# Mutational analysis of a minibinder against SsrA-binding protein

The target is bacterial SsrA-binding protein, which works with tmRNA to rescue stalled ribosomes.

Target sequence: MSDTPPIIKSITRNRKAYHNYFVDEEYEAGMVLLGTEVKSLREGKIQLNDAYARFVGNELYLINAHISAYSHGTHENHEPERPRKLLLHKRELKRLRNKVDLAGNTLIPLALYFKGSHVKCVIGLCRGKKLFDKREVSRKRDHAREMAREHASVRRK

The site is a surface of β-strands with a neighbouring helix, and the binder is a helical miniprotein of 93 residues.

Starting binder sequence: DLDFPEDPEEFDDDEYRAFVRRASRRVRELLDSERQKALLDEFVGGSFVAYLQLAALLREERRRDGGARPRVREIMRILQALLVAQDDQREKQ

Predicted starting complex, target first:
Amino acid sequence: MSDTPPIIKSITRNRKAYHNYFVDEEYEAGMVLLGTEVKSLREGKIQLNDAYARFVGNELYLINAHISAYSHGTHENHEPERPRKLLLHKRELKRLRNKVDLAGNTLIPLALYFKGSHVKCVIGLCRGKKLFDKREVSRKRDHAREMAREHASVRRK
Amino acid sequence: DLDFPEDPEEFDDDEYRAFVRRASRRVRELLDSERQKALLDEFVGGSFVAYLQLAALLREERRRDGGARPRVREIMRILQALLVAQDDQREKQ
Repeated sequence: MSDTPPIIKSITRNRKAYHNYFVDEEYEAGMVLLGTEVKSLREGKIQLNDAYARFVGNELYLINAHISAYSHGTHENHEPERPRKLLLHKRELKRLRNKVDLAGNTLIPLALYFKGSHVKCVIGLCRGKKLFDKREVSRKRDHAREMAREHASVRRK
Repeated sequence: DLDFPEDPEEFDDDEYRAFVRRASRRVRELLDSERQKALLDEFVGGSFVAYLQLAALLREERRRDGGARPRVREIMRILQALLVAQDDQREKQ
């Protein structure tokens, strides 16, 4: 009965992560979720903008991921930003532990998706870029086409 | 000699298409199954789900072989560059 590959359905993607970080490796992790959180994820109600993963003891947790409260569950809802345990193979956890102990490495969630009935999170082993984000200035080019001519080096700052 | 992309945020339409063509060709040379190549085609066509599926197959291949594979790492870096280029083209719309 497992001859059919599981259906993949994307939930969200952390689009800015590849602009903000060098992503050296990617890992697929499971997540320990509450029922109301799964329901909110089916509606796409998650934000990863400030999320990261860290070890607490020998376990890996997703921190600052915002899953909005489920609209029908006023009595039984979850805390939107509670830490959530990430599930990986023991060998992968050891490798990530060793890499994260090195200075400059951080773990960033890159995507969430359903794989069959399970929620999976892609965790990136990342190094931060020292540049500040200049894209807000660059995206105003349509408004300031003449300014773009005057600001030829604004993205290099 | 595989040229590294200079700055995908600066691509005009011709540069973008040339980069995608060259990057896709290099990845295809490194892939070793027709399923992986079909997923590459879907991903280049804009499917993020195809990217997730291709990346998962490559990670499983690396895991079964017991460690780092330079081929898989090169493929993943090129796929990530394609993701960035696709995002930058979408923002121009």

At the start, binder helix 3 lies against the target's strand residues Ile8, Arg13, Glu26, Ala111 and Tyr113. Binder helix 4 reaches target Tyr18, Val23 and Glu26, along with the basic pair Arg13 and Arg15. All structures and outcomes here come from computation, and no affinity is measured. Each trial makes one mutation in the working design, the best binder so far, and is compared with it.

## 1. Met76→His

With Met76→His in helix 4, the binder comes out behind in the prediction, and the mutation is dropped. Methionine only grazes target Glu26, whereas histidine rests against it, and binder Gln80 gains a hydrogen bond to the backbone of target Val23. These added contacts do not explain the decline.

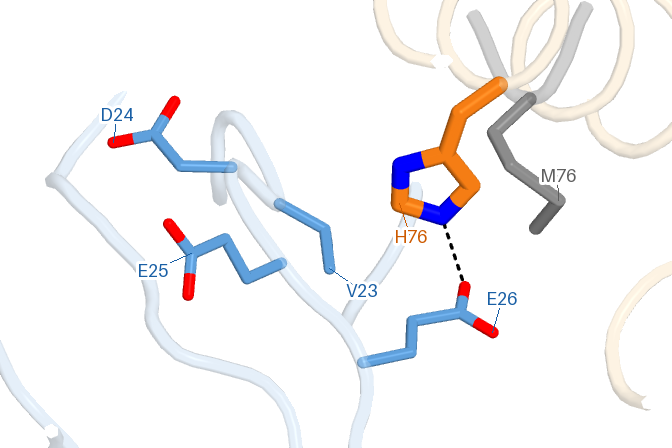
Met76→His near target Val23, Asp24, Glu25 and Glu26, with the old side chain in gray, the new one in orange and target residues in blue. Here and below, any dashes link polar atoms that lie close in one sampled model; only those that persist from model to model count as bonds in the text.

## 2. Phe48→Met

Phe48→Met in helix 3 leaves predicted binding about the same, so phenylalanine stays. Its ring lies against target Arg13 and Ala111, while methionine keeps only the Arg13 contact. Elsewhere, binder Leu52 meets target Ser10 and binder Arg59 settles against target Glu26, but binder Tyr51 loses its hydrogen bond to Glu26. The gains and losses may roughly cancel.

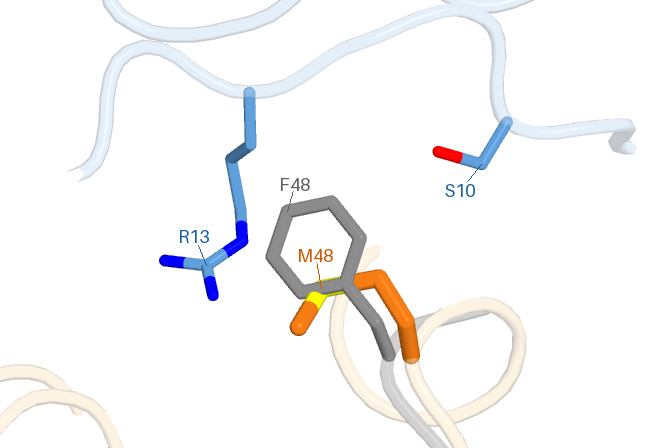
Phe48→Met beside target Ser10 and Arg13, with the old binder superimposed on the new pose.

## 3. Asp87→Ser

The helix 4 variant Asp87→Ser is expected to be a weaker binder and is not kept. Aspartate forms salt bridges with target Arg13 and Arg15. Serine hardly reaches either, and the binder shifts on the target. A short, neutral side chain probably cannot stand in for a carboxylate at this positively charged patch.

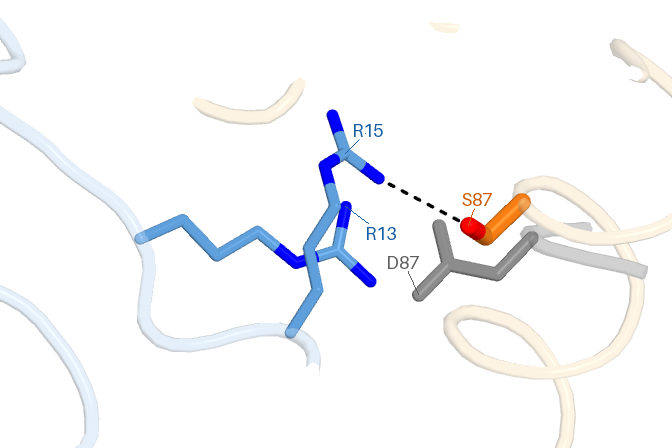
Asp87→Ser with target Arg13 and Arg15.

## 4. Arg59→Ala

By the model, Arg59→Ala in helix 3 makes the design less likely to bind, and arginine is retained. Arginine forms a salt bridge with target Glu26, whereas alanine has no consistent partner. The binder moves, bringing its Glu6 against target Val137 and its Glu10 into a salt bridge with target Arg141. These contacts apparently do not make up for the lost charge pair on the acidic strand.

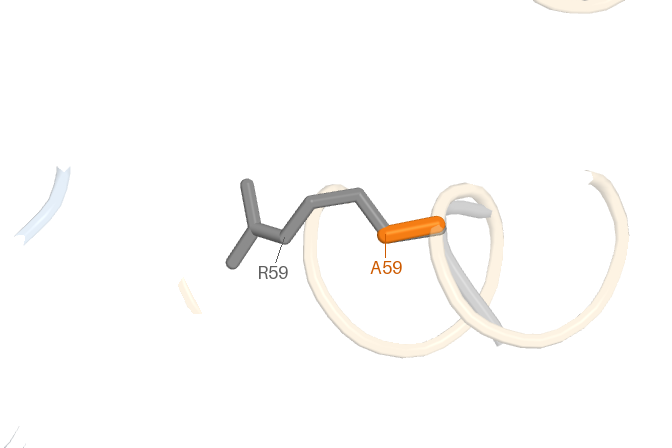
Arg59→Ala, with the old binder superimposed on the new pose and no target residue near enough to be drawn.

## 5. Arg35→Val

Arg35→Val in helix 2 comes out ahead in the prediction, and this variant becomes the working design. Arginine only brushes Pro5 in the target's N-terminal loop, while valine sits against it. The pose changes, binder Ser33 gains a hydrogen bond to target Asp3, and binder Gln53 both contacts target Pro5 and hydrogen-bonds to the backbone of target Pro6. A compact nonpolar side chain plausibly suits the proline ring better than a long charged one, letting the loop settle against the binder.

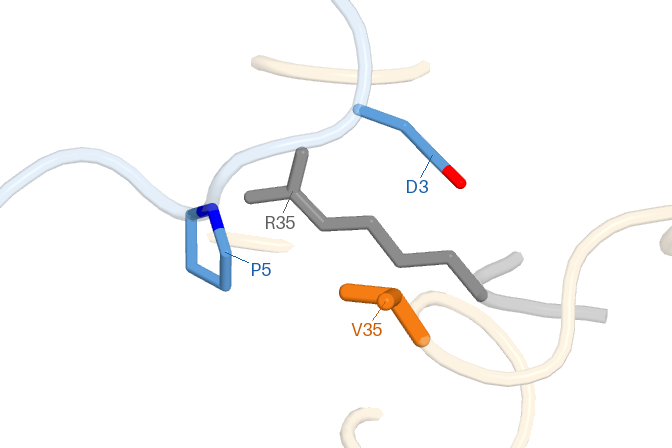
Arg35→Val beside target Asp3 and Pro5.

## 6. Leu52→Lys

Carrying Leu52→Lys in helix 3, the design is expected to be a far weaker binder, and the mutation is discarded. In the working design, leucine nestles against target Ile8 and Tyr113. With lysine, the binder cannot be placed reliably on the target, so no new contacts can be described. The likely cause is the cost of burying a charge in a hydrophobic part of the interface.

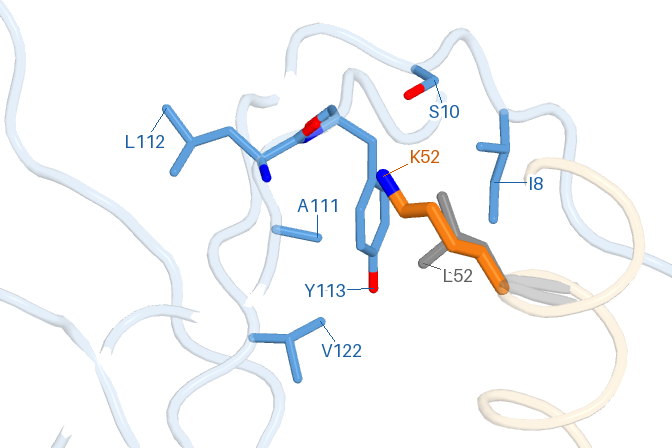
Leu52→Lys overlaid on the earlier design's pose, among target Ile8, Ser10, Ala111, Leu112, Tyr113 and Val122.

## 7. Arg90→Ala

The prediction is essentially level for Arg90→Ala in helix 4, and the working design is unchanged. Binder Arg90 sits close to the like charges of target Arg13 and Arg15, while alanine makes no lasting contact. Removing a repulsion might be expected to help, but the result suggests that this one costs little, perhaps because an arginine near the binder's end can turn toward solvent.

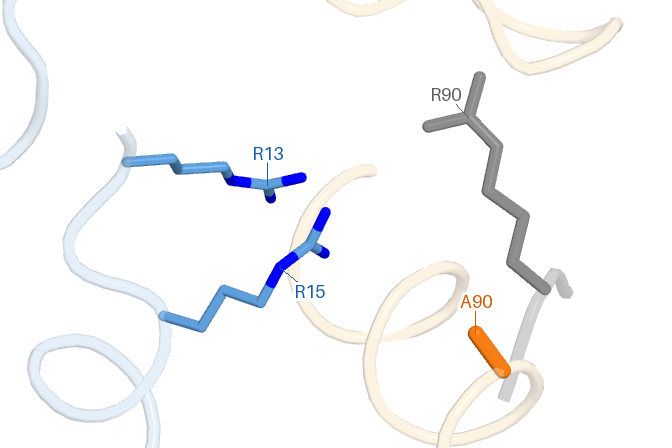
Arg90→Ala with target Arg13 and Arg15.

## 8. Asp87→His

Asp87→His in helix 4 falls behind in the prediction, so aspartate remains. Histidine leans on target Arg15 but replaces neither of the salt bridges to target Arg13 and Arg15. Both a small polar residue and a larger, mostly neutral one fare worse than aspartate here, which points to negative charge as the useful property.

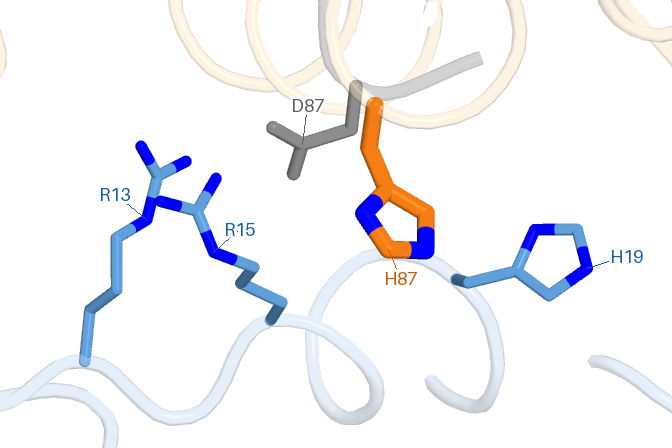
Asp87→His near target Arg13, Arg15 and His19.

## 9. Gln80→His

Gln80→His in helix 4 is expected to give a stronger binder and is carried forward. Glutamine contacts target Tyr18 and Val23 and hydrogen-bonds to target Glu26. Histidine keeps all three interactions and also lays its ring against Glu26. A flat, less flexible side chain that still donates a hydrogen bond may fit this partly nonpolar spot more closely.

Changes elsewhere may contribute. Binder Arg59 gains a salt bridge to target Glu28, and binder Glu9 trades its hydrogen bond to target His19 for a salt bridge to target Arg141. Binder Asp87 gains a hydrogen bond to His19 but loses its bridge to target Arg13, and binder Arg90 is no longer close to that arginine.

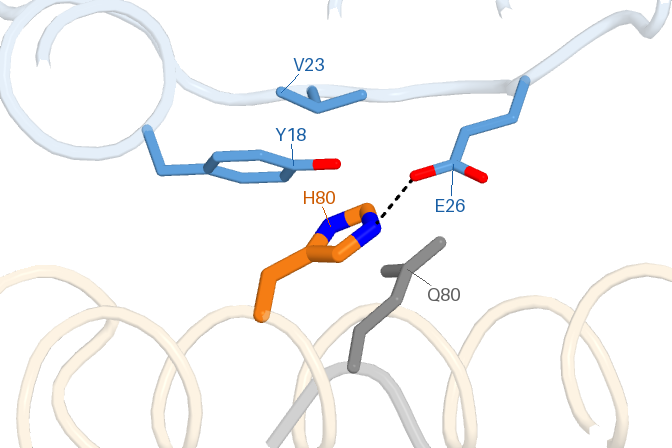
Gln80→His with target Tyr18, Val23 and Glu26.

## 10. Phe48→Glu

With Phe48→Glu in helix 3, the design is about as likely to bind as before, by the model, and the mutation is not adopted. Glutamate gives up phenylalanine's contact with target Ala111, stays against target Arg13 and forms salt bridges with both Arg13 and Arg15. The binder repositions and its Leu57 meets target Pro6, while the links from binder Glu9 to target Arg141 and from binder Asp87 to target His19 disappear. Position 48 seems to tolerate quite different side chains, all of which lie along Arg13.

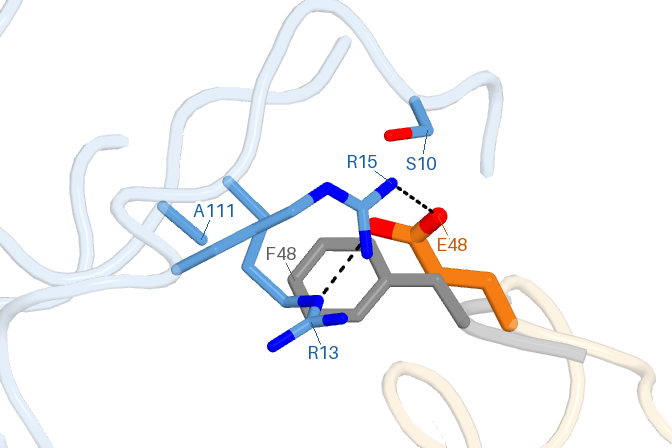
Phe48→Glu among target Ser10, Arg13, Arg15 and Ala111.

## 11. Val49→Glu

Val49→Glu in helix 3 comes out about even in the prediction, and valine stays. Valine contacts target Ile8, whereas glutamate reaches target Lys9 and Ser10 and hydrogen-bonds to the Ser10 backbone. Binder Glu9 loses its salt bridge to target Arg141, and binder Leu57 loses touch with target Asp3. The new polar interaction may roughly offset what is given up.

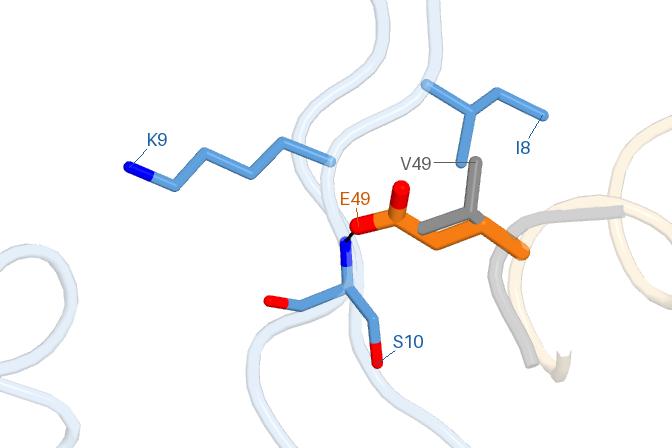
Val49→Glu beside target Ile8, Lys9 and Ser10.

## 12. Ala56→Pro

A weaker binder is expected from Ala56→Pro in helix 3, which is set aside. Alanine fits against target Pro6, but the new proline holds no stable contact. The pose shifts, binder Val35 parts from target Asp3 and Pro5, and the bridge from binder Glu9 to target Arg141 is lost. Proline lacks the backbone NH that a helix uses for hydrogen bonding, so it may distort helix 3 and loosen the hold on the N-terminal loop.

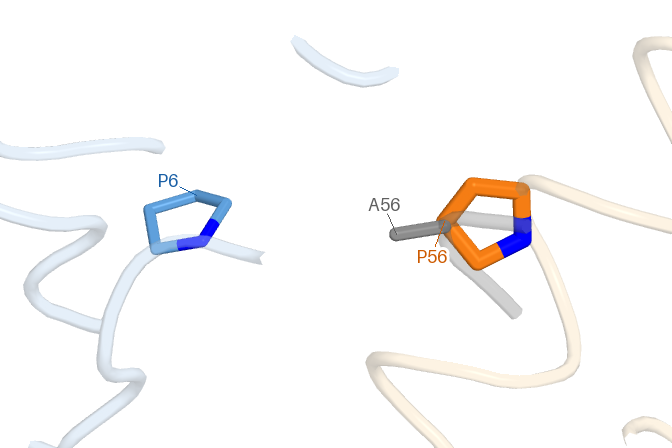
Ala56→Pro with target Pro6.

## 13. Asp7→Arg

Asp7→Arg, in a loop near the binder's N terminus, makes binding more likely by the model and joins the working design. Aspartate forms a salt bridge with target Lys134, while arginine has no persistent target contact. Salt bridges from binder Glu9 to target Arg141 and from binder Arg63 to target Glu92 also disappear. Binder Arg69 gains one with target Glu25, although it also approaches the like charge of target Arg95. Binder Asp87 now rests against target His19 without the hydrogen bond.

The contacts do not readily explain the gain. The effect may be indirect, and it is no evidence that arginine itself engages the target.

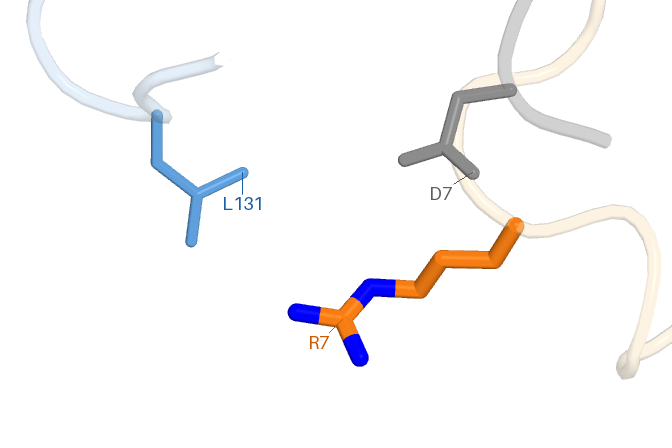
Asp7→Arg near target Leu131, with the old binder superimposed on the new pose.

## 14. Val49→Glu

Repeated on the working design that now carries Arg7, Val49→Glu comes out behind in the prediction and is not kept. As in trial 11, the helix 3 residue leaves target Ile8 for Lys9 and Ser10, with a hydrogen bond to the Ser10 backbone. This time the binder shifts, its Ser33 loses the hydrogen bond to target Asp3, and its Val35 and Leu39 both leave target Pro5. Binder Arg63 regains its bridge to target Glu92, and binder Asp87 its hydrogen bond to target His19.

Because the local exchange is the same in both trials, the different outcome probably reflects the wider loss of contact with the target's N-terminal loop. A mutation that is neutral in one background can be costly in a very similar one.

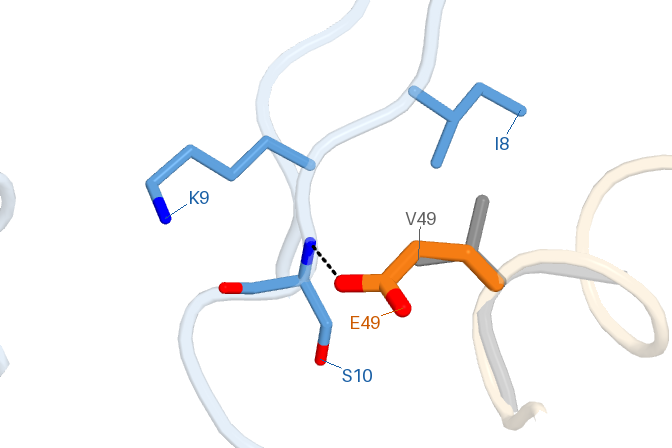
Val49→Glu beside target Ile8, Lys9 and Ser10, with the old binder superimposed on the new pose.

## 15. Tyr51→Phe

The model makes the helix 3 variant Tyr51→Phe less likely to bind, and tyrosine is retained. The tyrosine hydroxyl hydrogen-bonds to target Glu26, and without it the ring only skims target Tyr18 and Glu26. Binder Arg69 loses its bridge to target Glu25, and both it and binder Arg73 move clear of target Arg95. Binder Leu83 gains a contact with target Arg13, and binder Asp87 a salt bridge to it. The missing hydroxyl is a plausible cause, although the same hydrogen bond vanishes without a net penalty in trial 2, so the accompanying rearrangement may also matter.

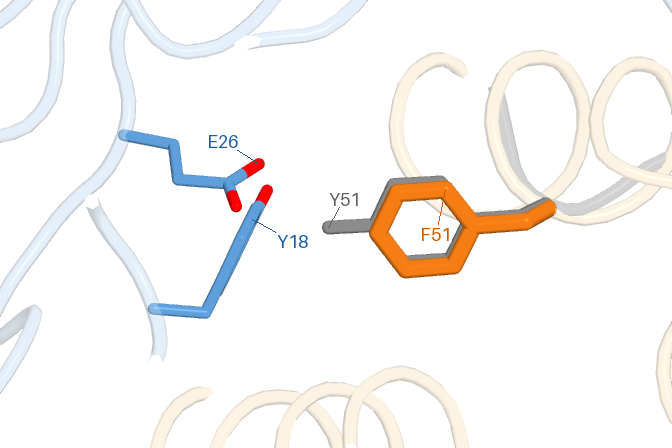
Tyr51→Phe near target Tyr18 and Glu26, with the old binder superimposed on the new pose.

## The resulting design

The best design overall is that of trial 13, which combines Arg35→Val, Gln80→His and Asp7→Arg. It comes out far ahead of the starting binder in the prediction, and its interface is modelled with confidence.

Final binder sequence: DLDFPERPEEFDDDEYRAFVRRASRRVRELLDSEVQKALLDEFVGGSFVAYLQLAALLREERRRDGGARPRVREIMRILHALLVAQDDQREKQ

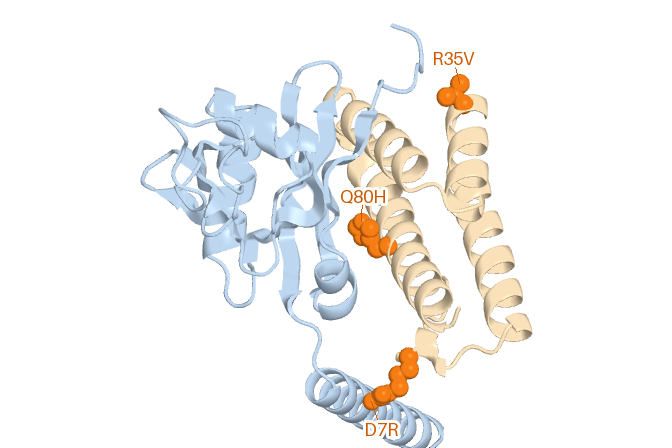
The whole final complex, with the target in pale blue, the binder in pale orange and the side chains that differ from the start as orange spheres.

## What the target wants from a binder

The predictions favor a hydrophobic centre flanked by matched charges. Binder position 52 calls for a nonpolar side chain such as leucine against target Ile8 and Tyr113. The target's acidic strand, from Glu25 to Glu28, is best met by positive charges and hydrogen-bond donors: binder Arg59, Tyr51 and His80 all converge on Glu26, with His80 also covering target Tyr18 and Val23. At the basic patch around target Arg15, aspartate is favored at binder position 87.

The target's N-terminal loop appears to reward close nonpolar contact, with binder Val35 on target Pro5 and binder Ala56 on target Pro6, supported by hydrogen bonds from binder Ser33 and Gln53. Valine is the safer choice at binder position 49, beside target Ile8. Binder positions 48 and 90 tolerate the replacements tried, and arginine is preferred to aspartate at position 7 for reasons the contacts leave unclear.

Above all, the predictions argue against burying a charge such as lysine at binder position 52. They also disfavor removing the charges at 59 and 87 or the hydroxyl at 51, placing histidine at 76, and putting proline into helix 3 at 56.